Student: What surface does this nanobody cover on its target, the small subunit of acetolactate synthase 2 from Sedimenticola?

The target sequence is: MIYSLHIQARSNPAMLEKILQTSRVRGFTIRSMDVKNSTATQQLKIHLTVESNRPQEQLVTQLNKLPGIDKLTALHAVEEAAPLQKQHSHAISMMYPM

The starting nanobody is: QVQLQESGGGLVQAGGSLRLSCTTSGFTSSYRAMSWFRQAPGEEREFVGAILVGSGSTDYADSVKGRFTISRDNAKNTFYLQMNSLKTEDTAVYYCARISLGPSGTYEKVWGQGTQVTVSS

The predicted pose of the binder on its target:
Amino acid sequence: MIYSLHIQARSNPAMLEKILQTSRVRGFTIRSMDVKNSTATQQLKIHLTVESNRPQEQLVTQLNKLPGIDKLTALHAVEEAAPLQKQHSHAISMMYPM
Amino acid sequence: QVQLQESGGGLVQAGGSLRLSCTTSGFTSSYRAMSWFRQAPGEEREFVGAILVGSGSTDYADSVKGRFTISRDNAKNTFYLQMNSLKTEDTAVYYCARISLGPSGTYEKVWGQGTQVTVSS
């Protein structure tokens, strides 16, 4: 599965390192990262593309632990046009409501 | 508009316990998690723990595992941080944060104003 994320975070060089580390440690392979610095707002606008067998929600949960991330938009790579979601158990379904 | 209010902070001796509360008010919608963060003087704000709304699963920073517990009272829209075996290193301003999911698939973090916890030896 390939996932696309749009991230708005505070402008901080360590922020990029933390995002990349969080993604790889949690089993998400980095495919690409595009970063734009908004000087007017001191924000980074990041387009991150990752690949993993893991549900996207697991990465979103970990990224939301970073206090410098203000907004995070999770885009479905293969399921955004039709909500074809797999539910394997009640607990997993509650955790991954996609 | 969603508003968050922390309470229960104060002065406590090392080894003691304290329970913080985070109560939401206003209109509540599609939220996914409630998290606790803390910020000591001169330091960056750091993650303490979180609870996922759907599953109830919790996660904690290594520095607080086994000592802190997050719980939820669904009837009152209130989340708690139970802090046991407090250490002077736990002295900080504690913030709750709500992770909401909007209609466009955007997760947004909303912060409370913070409550001071001071642990004296």

Tutor: It covers a helix bearing target V60, N64 and K65, the loop from L66 to I69, and the strand from D70 to A74, plus K18 on another helix. The binder's CDR3 loop runs along the strand, while framework residues lie against target K65 and P67. Numbering is sequential along each chain, not by an antibody scheme. All the complexes are computed models, so every binding outcome is a prediction rather than a measurement.

Student: With the starting design as the parent, what does G102D in CDR3 do?

Tutor: This variant is predicted to bind more tightly. Neither glycine nor aspartate makes a lasting contact with the target, so the contacts don't explain the gain. Aspartate may restrict the loop's flexibility or improve its charge. G102D is carried forward in the new parent.

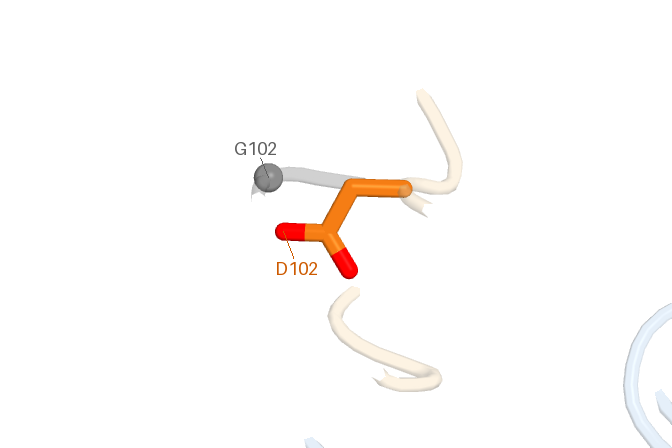
G102D, with no target residue near enough to draw; close-ups show the old side chain in gray, the new one in orange and target residues in blue. Throughout, dashed lines are the polar contacts of just the one model drawn; the text goes by what most predictions agree on, which may be fewer bonds.

Student: What about Y107V, further along CDR3?

Tutor: Predicted affinity is lower, so the parent stays. The tyrosine rests against target V60 and L72, and its backbone hydrogen-bonds to that of L72. With valine, the binder cannot be placed reliably. A short, branched side chain may be unable to span helix and strand.

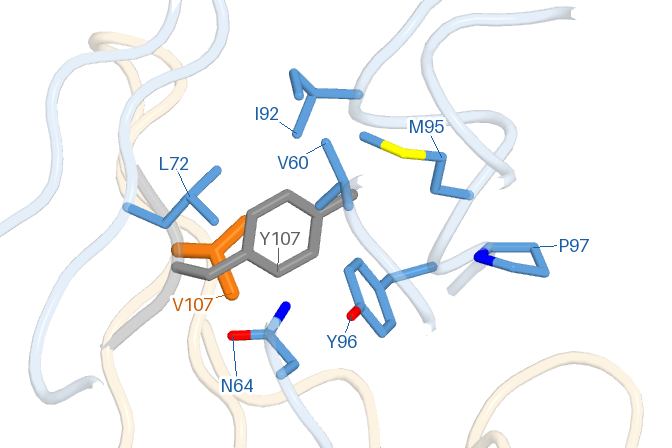
Y107V, with target residues including V60, N64 and L72.

Student: And G105F in the same loop?

Tutor: It is predicted to be tolerated, with about the same affinity, and is not kept. Both residues make a main-chain hydrogen bond to the backbone of target A74. The ring adds no steady contact, which suggests that the backbone does the work here.

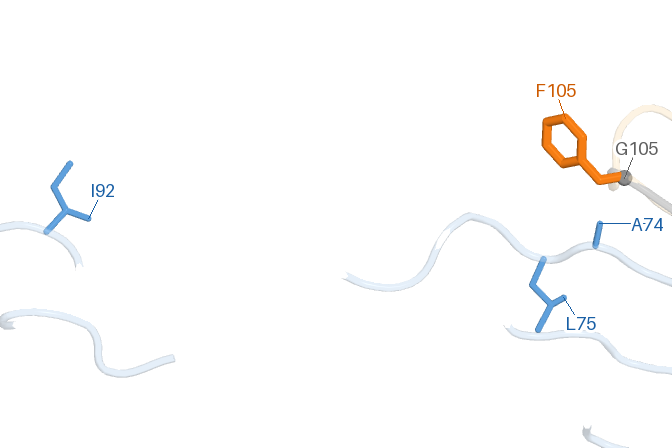
G105F, with target A74, L75 and I92.

Student: How does L101E in CDR3 fare?

Tutor: Predicted affinity is essentially unchanged. The binder shifts on the target, but neither leucine nor glutamate holds a steady contact with it. The parent keeps L101.

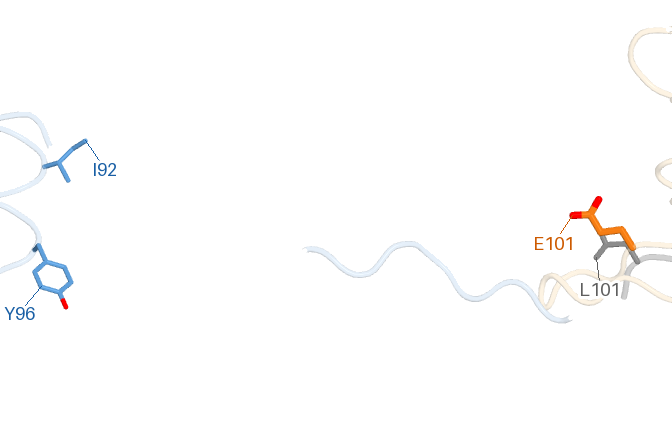
L101E, with target I92 and Y96.

Student: And L101V?

Tutor: It is expected to bind about as well as the parent and is not adopted. The pose moves again, and valine also finds no stable partner. Since both a charged and a smaller hydrophobic residue are accepted, this side chain probably contributes little.

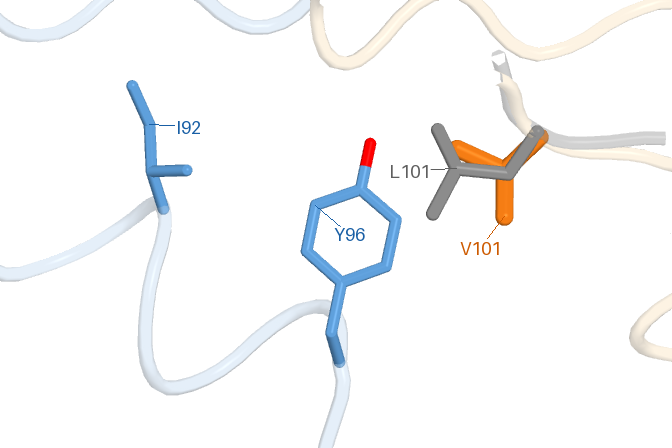
L101V, with target I92 and Y96.

Student: What happens with D59G in CDR2?

Tutor: The variant is predicted to bind more weakly. Binder D59 forms a salt bridge with K65 on the target helix. Glycine has no side chain to pair with that positive charge, and the binder changes position. The lost pairing is the likely cause, and D59 stays.

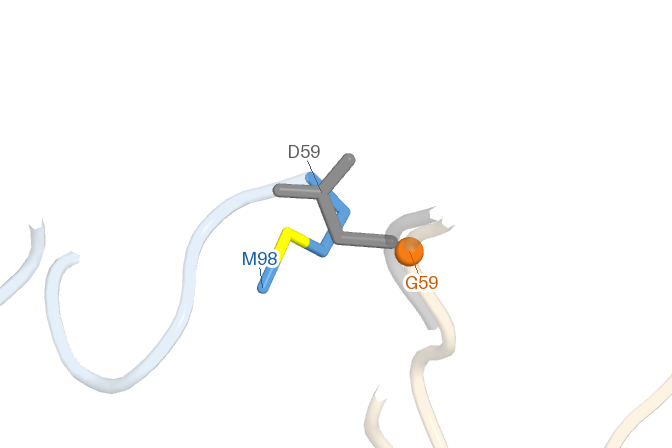
D59G, with the old binder laid onto the new pose and target M98 drawn.

Student: What does R32D in CDR1 do?

Tutor: It is expected to enhance affinity. The pose shifts, but neither residue engages the target consistently, so direct contacts offer no explanation. Swapping a positive charge for a negative one might suit a site bearing target K18, K65 and K71. The parent now carries R32D and G102D.

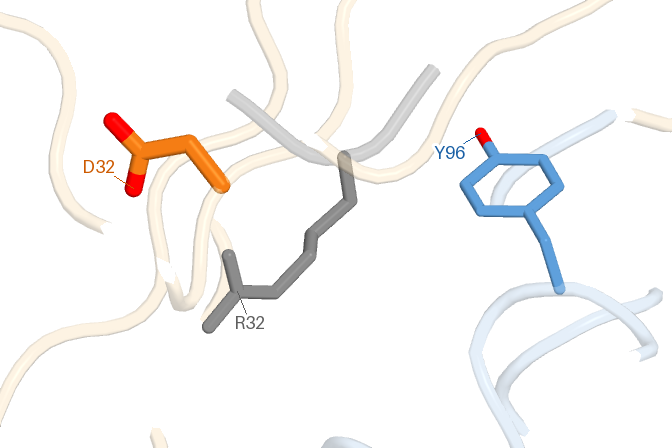
R32D, with target Y96.

Student: How does Y107L compare with that parent?

Tutor: It is a much poorer predicted binder and is set aside. In this parent, the tyrosine lies against target N64 as well as V60 and L72. Leucine keeps the backbone bond to L72, but its side chain meets target I92 and M95 instead. Binder T106 gains contact with target K71, while binder G105 loses its bond to target A74. The tyrosine may therefore help seat the neighbouring stretch of CDR3.

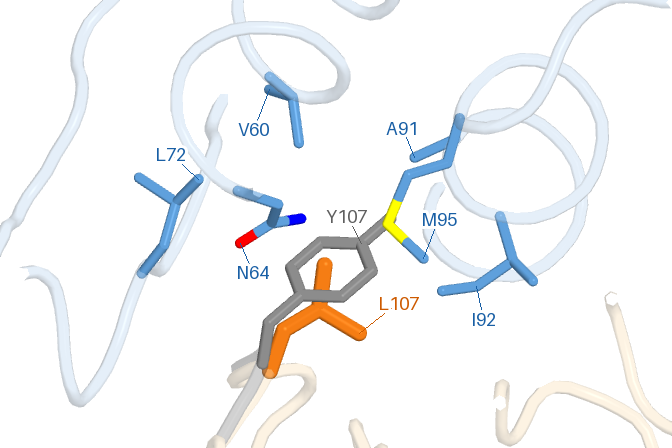
Y107L, with target residues including V60, N64, L72, I92 and M95.

Student: What about K109L in CDR3?

Tutor: Predicted affinity is far lower, so K109 stays. The lysine donates hydrogen bonds to the backbone of target N64, L66 and I69, and its own backbone pairs with that of target D70. An ammonium group suits the carbonyl oxygens exposed where a helix ends. Leucine's side chain cannot bond to them, which plausibly explains the loss, though the variant has no dependable pose to inspect.

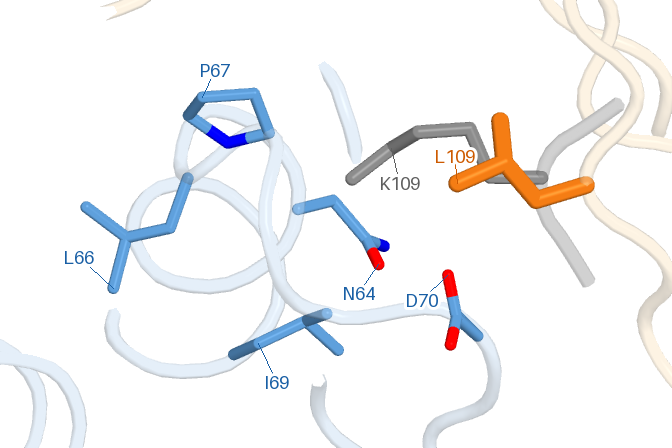
K109L laid onto the earlier design's pose, with target N64, L66, P67, I69 and D70.

Student: And T106W, also in CDR3?

Tutor: It is expected to reduce affinity and is dropped. Threonine hydrogen-bonds to T73 on the target strand. Tryptophan gives up that bond and spreads over target H6, Q8, K71, L72 and T73 as the binder shifts. Covering more of this largely polar surface apparently fails to make up for disturbing the original fit.

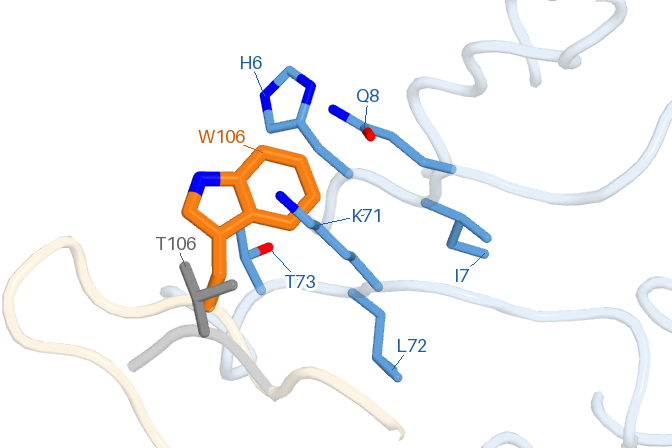
T106W, with target residues including H6, Q8, K71, L72 and T73.

Student: How does Y107M do?

Tutor: It is predicted to bind much more weakly, and the parent stands. Methionine retains the backbone bond to target L72 and the packing against V60 and L72, but touches target M95 in place of N64. A flexible hydrophobic chain seems a poor substitute for a broad, rigid ring.

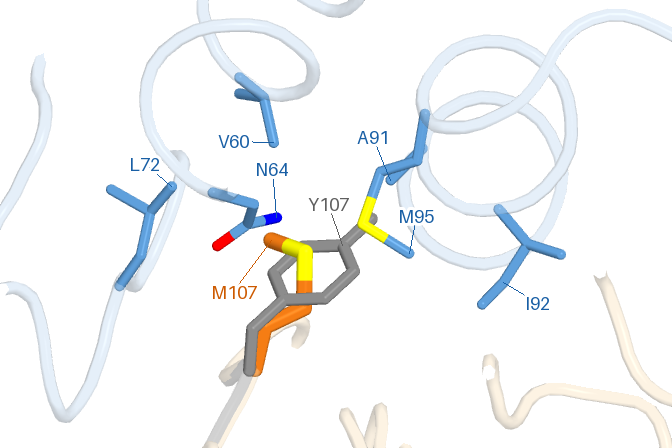
Y107M, with target residues including V60, N64, L72 and M95.

Student: What about S104Q in CDR3?

Tutor: Predicted affinity hardly moves. Serine only grazes target T73, and so does the longer glutamine, suggesting a position at the rim of the interface. The parent keeps serine.

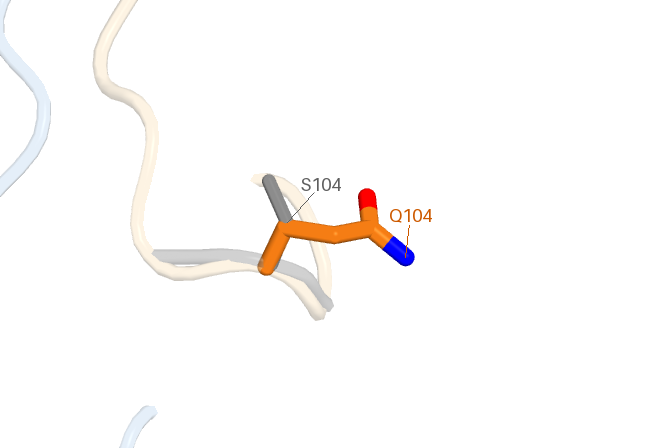
S104Q, with no target residue near enough to draw.

Student: And I99T, near the start of CDR3?

Tutor: That mutation is predicted to be damaging and is not kept. Isoleucine sits against N64 on the target helix, whereas threonine scarcely reaches it. Both branch close to the backbone, so the loss probably reflects threonine's smaller, more polar side chain.

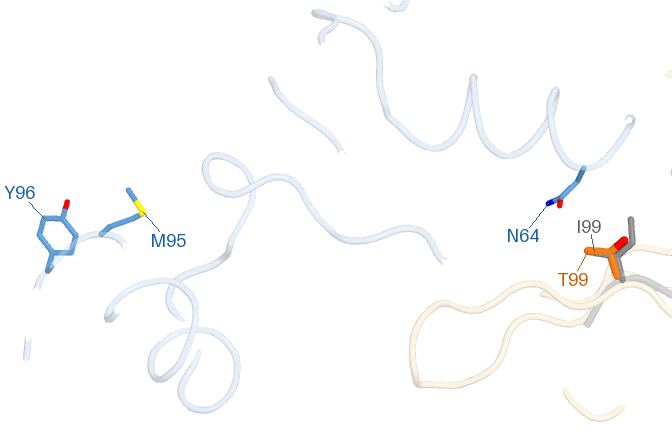
I99T, with target N64, M95 and Y96.

Student: What does Y107H do?

Tutor: Predicted affinity is much lower, so tyrosine remains. Histidine preserves the contacts with target V60 and L72, including the backbone bond, but loses N64, and the pose changes. An aromatic ring alone appears insufficient. Valine, leucine, methionine and histidine are all smaller than tyrosine and lack its hydroxyl, and either difference could matter.

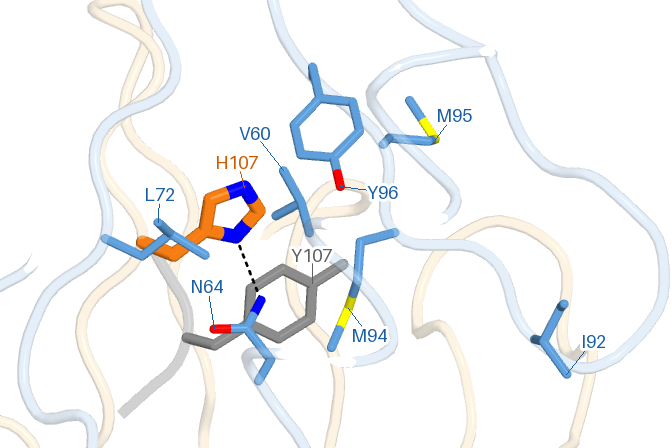
Y107H, with target residues including V60, N64 and L72.

Student: How about A33T in CDR1?

Tutor: It is predicted to be advantageous. Neither alanine nor threonine has a persistent target contact, so the reason is unclear. The binder settles differently, perhaps because the larger side chain adjusts the neighbouring loops. A33T joins R32D and G102D in the parent.

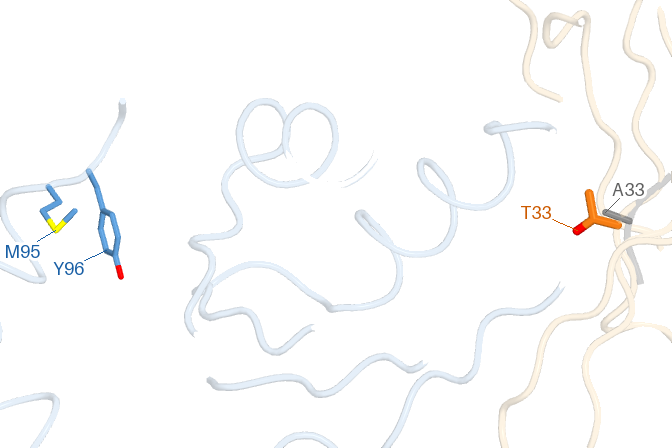
A33T, with target M95 and Y96.

Student: What does K109R do in this parent?

Tutor: It is expected to reduce affinity sharply and is not adopted. Arginine keeps the positive charge, the main-chain pairing with target D70 and the bonds to the backbone of target N64 and L66. However, it bonds to the backbone of P67 instead of I69, and the binder moves. Taken with K109L, this suggests the site needs lysine's compact tip as well as its charge.

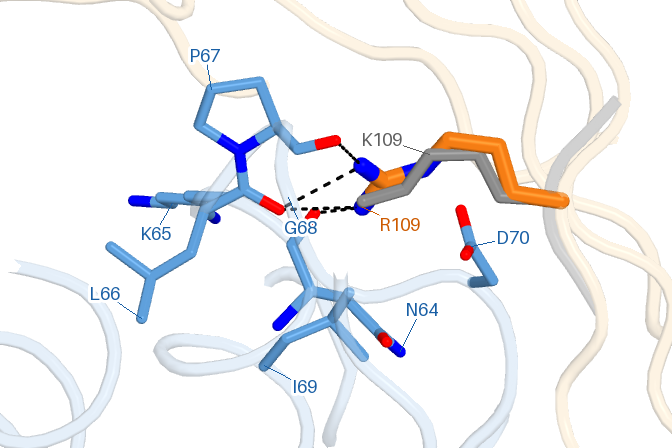
K109R, with the old binder laid onto the new pose and target N64 through D70 drawn.

Student: And I99T, now that A33T is present?

Tutor: It is again a poorer predicted binder. Packing against target N64 dwindles to a glancing touch, this time with a shift in pose. The same result in both backgrounds supports a role for isoleucine's bulk, and I99 stays.

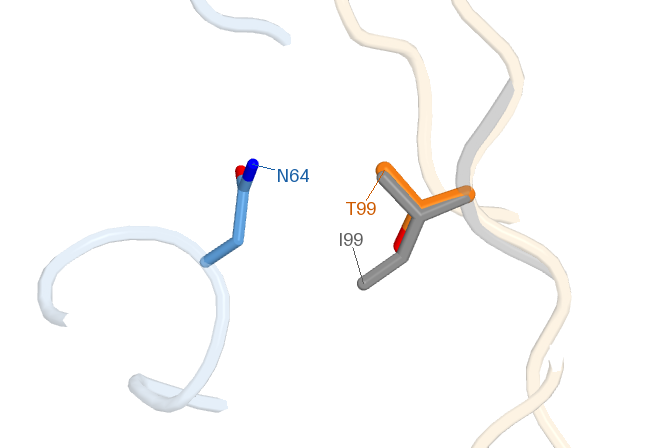
I99T, with the old binder laid onto the new pose and target N64 drawn.

Student: What about T106Q?

Tutor: It is predicted to bind more weakly, so the parent keeps threonine. Glutamine still hydrogen-bonds to target T73, so that contact alone doesn't explain the result. Both glutamine and tryptophan shift the pose, hinting that a compact residue suited to an extended backbone fits best beside this strand.

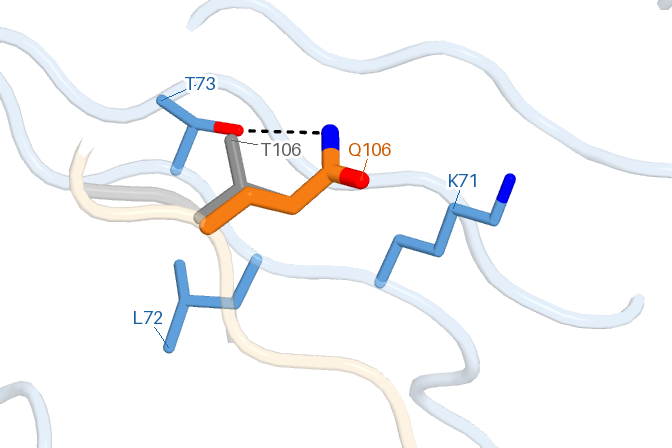
T106Q, with target K71, L72 and T73.

Student: Which design is best overall?

Tutor: The one carrying R32D, A33T and G102D. It is predicted to bind far more tightly than the start, and its interface is modelled with confidence.

Its sequence is: QVQLQESGGGLVQAGGSLRLSCTTSGFTSSYDTMSWFRQAPGEEREFVGAILVGSGSTDYADSVKGRFTISRDNAKNTFYLQMNSLKTEDTAVYYCARISLDPSGTYEKVWGQGTQVTVSS

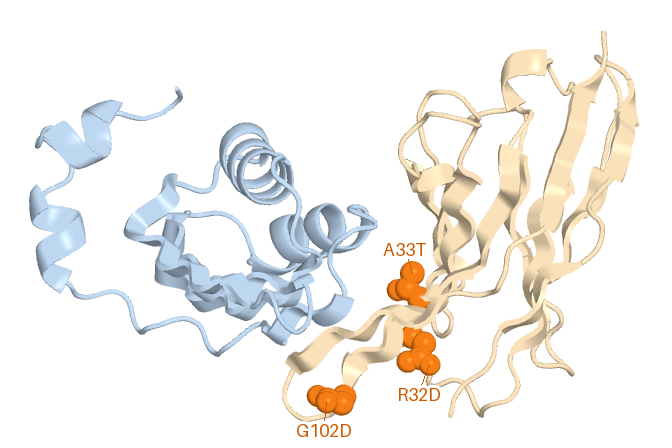
The whole final complex, with the target in pale blue, the binder in pale orange and the side chains of R32D, A33T and G102D as orange spheres.

Student: So what does this target want from a binder?

Tutor: The predictions favor a CDR3 that pairs backbone to backbone with the target strand, joining binder G105, Y107 and K109 to target A74, L72 and D70. The strongest preferences are for tyrosine at 107, lying across target V60, N64 and L72, and lysine at 109, bonding to the backbone where the helix ends. They also favor threonine at 106 for target T73, isoleucine at 99 for target N64, and aspartate at 59 for target K65.

Around these, binder F37, R45, F47 and W111 cover the patch formed by target K65 and P67, binder E44 pairs with target K18, and binder E108 rests on target K71, though no variant tests those positions. Outside the direct contacts, the predictions favor aspartate at binder positions 32 and 102 and threonine at 33, while 101, 104 and 105 accept the substitutions tried.

For predicted affinity, avoid removing the acid at 59, shrinking 99 or enlarging 106. Above all, avoid replacing Y107 or K109, where even another aromatic ring or another positive charge is predicted to bind far more weakly.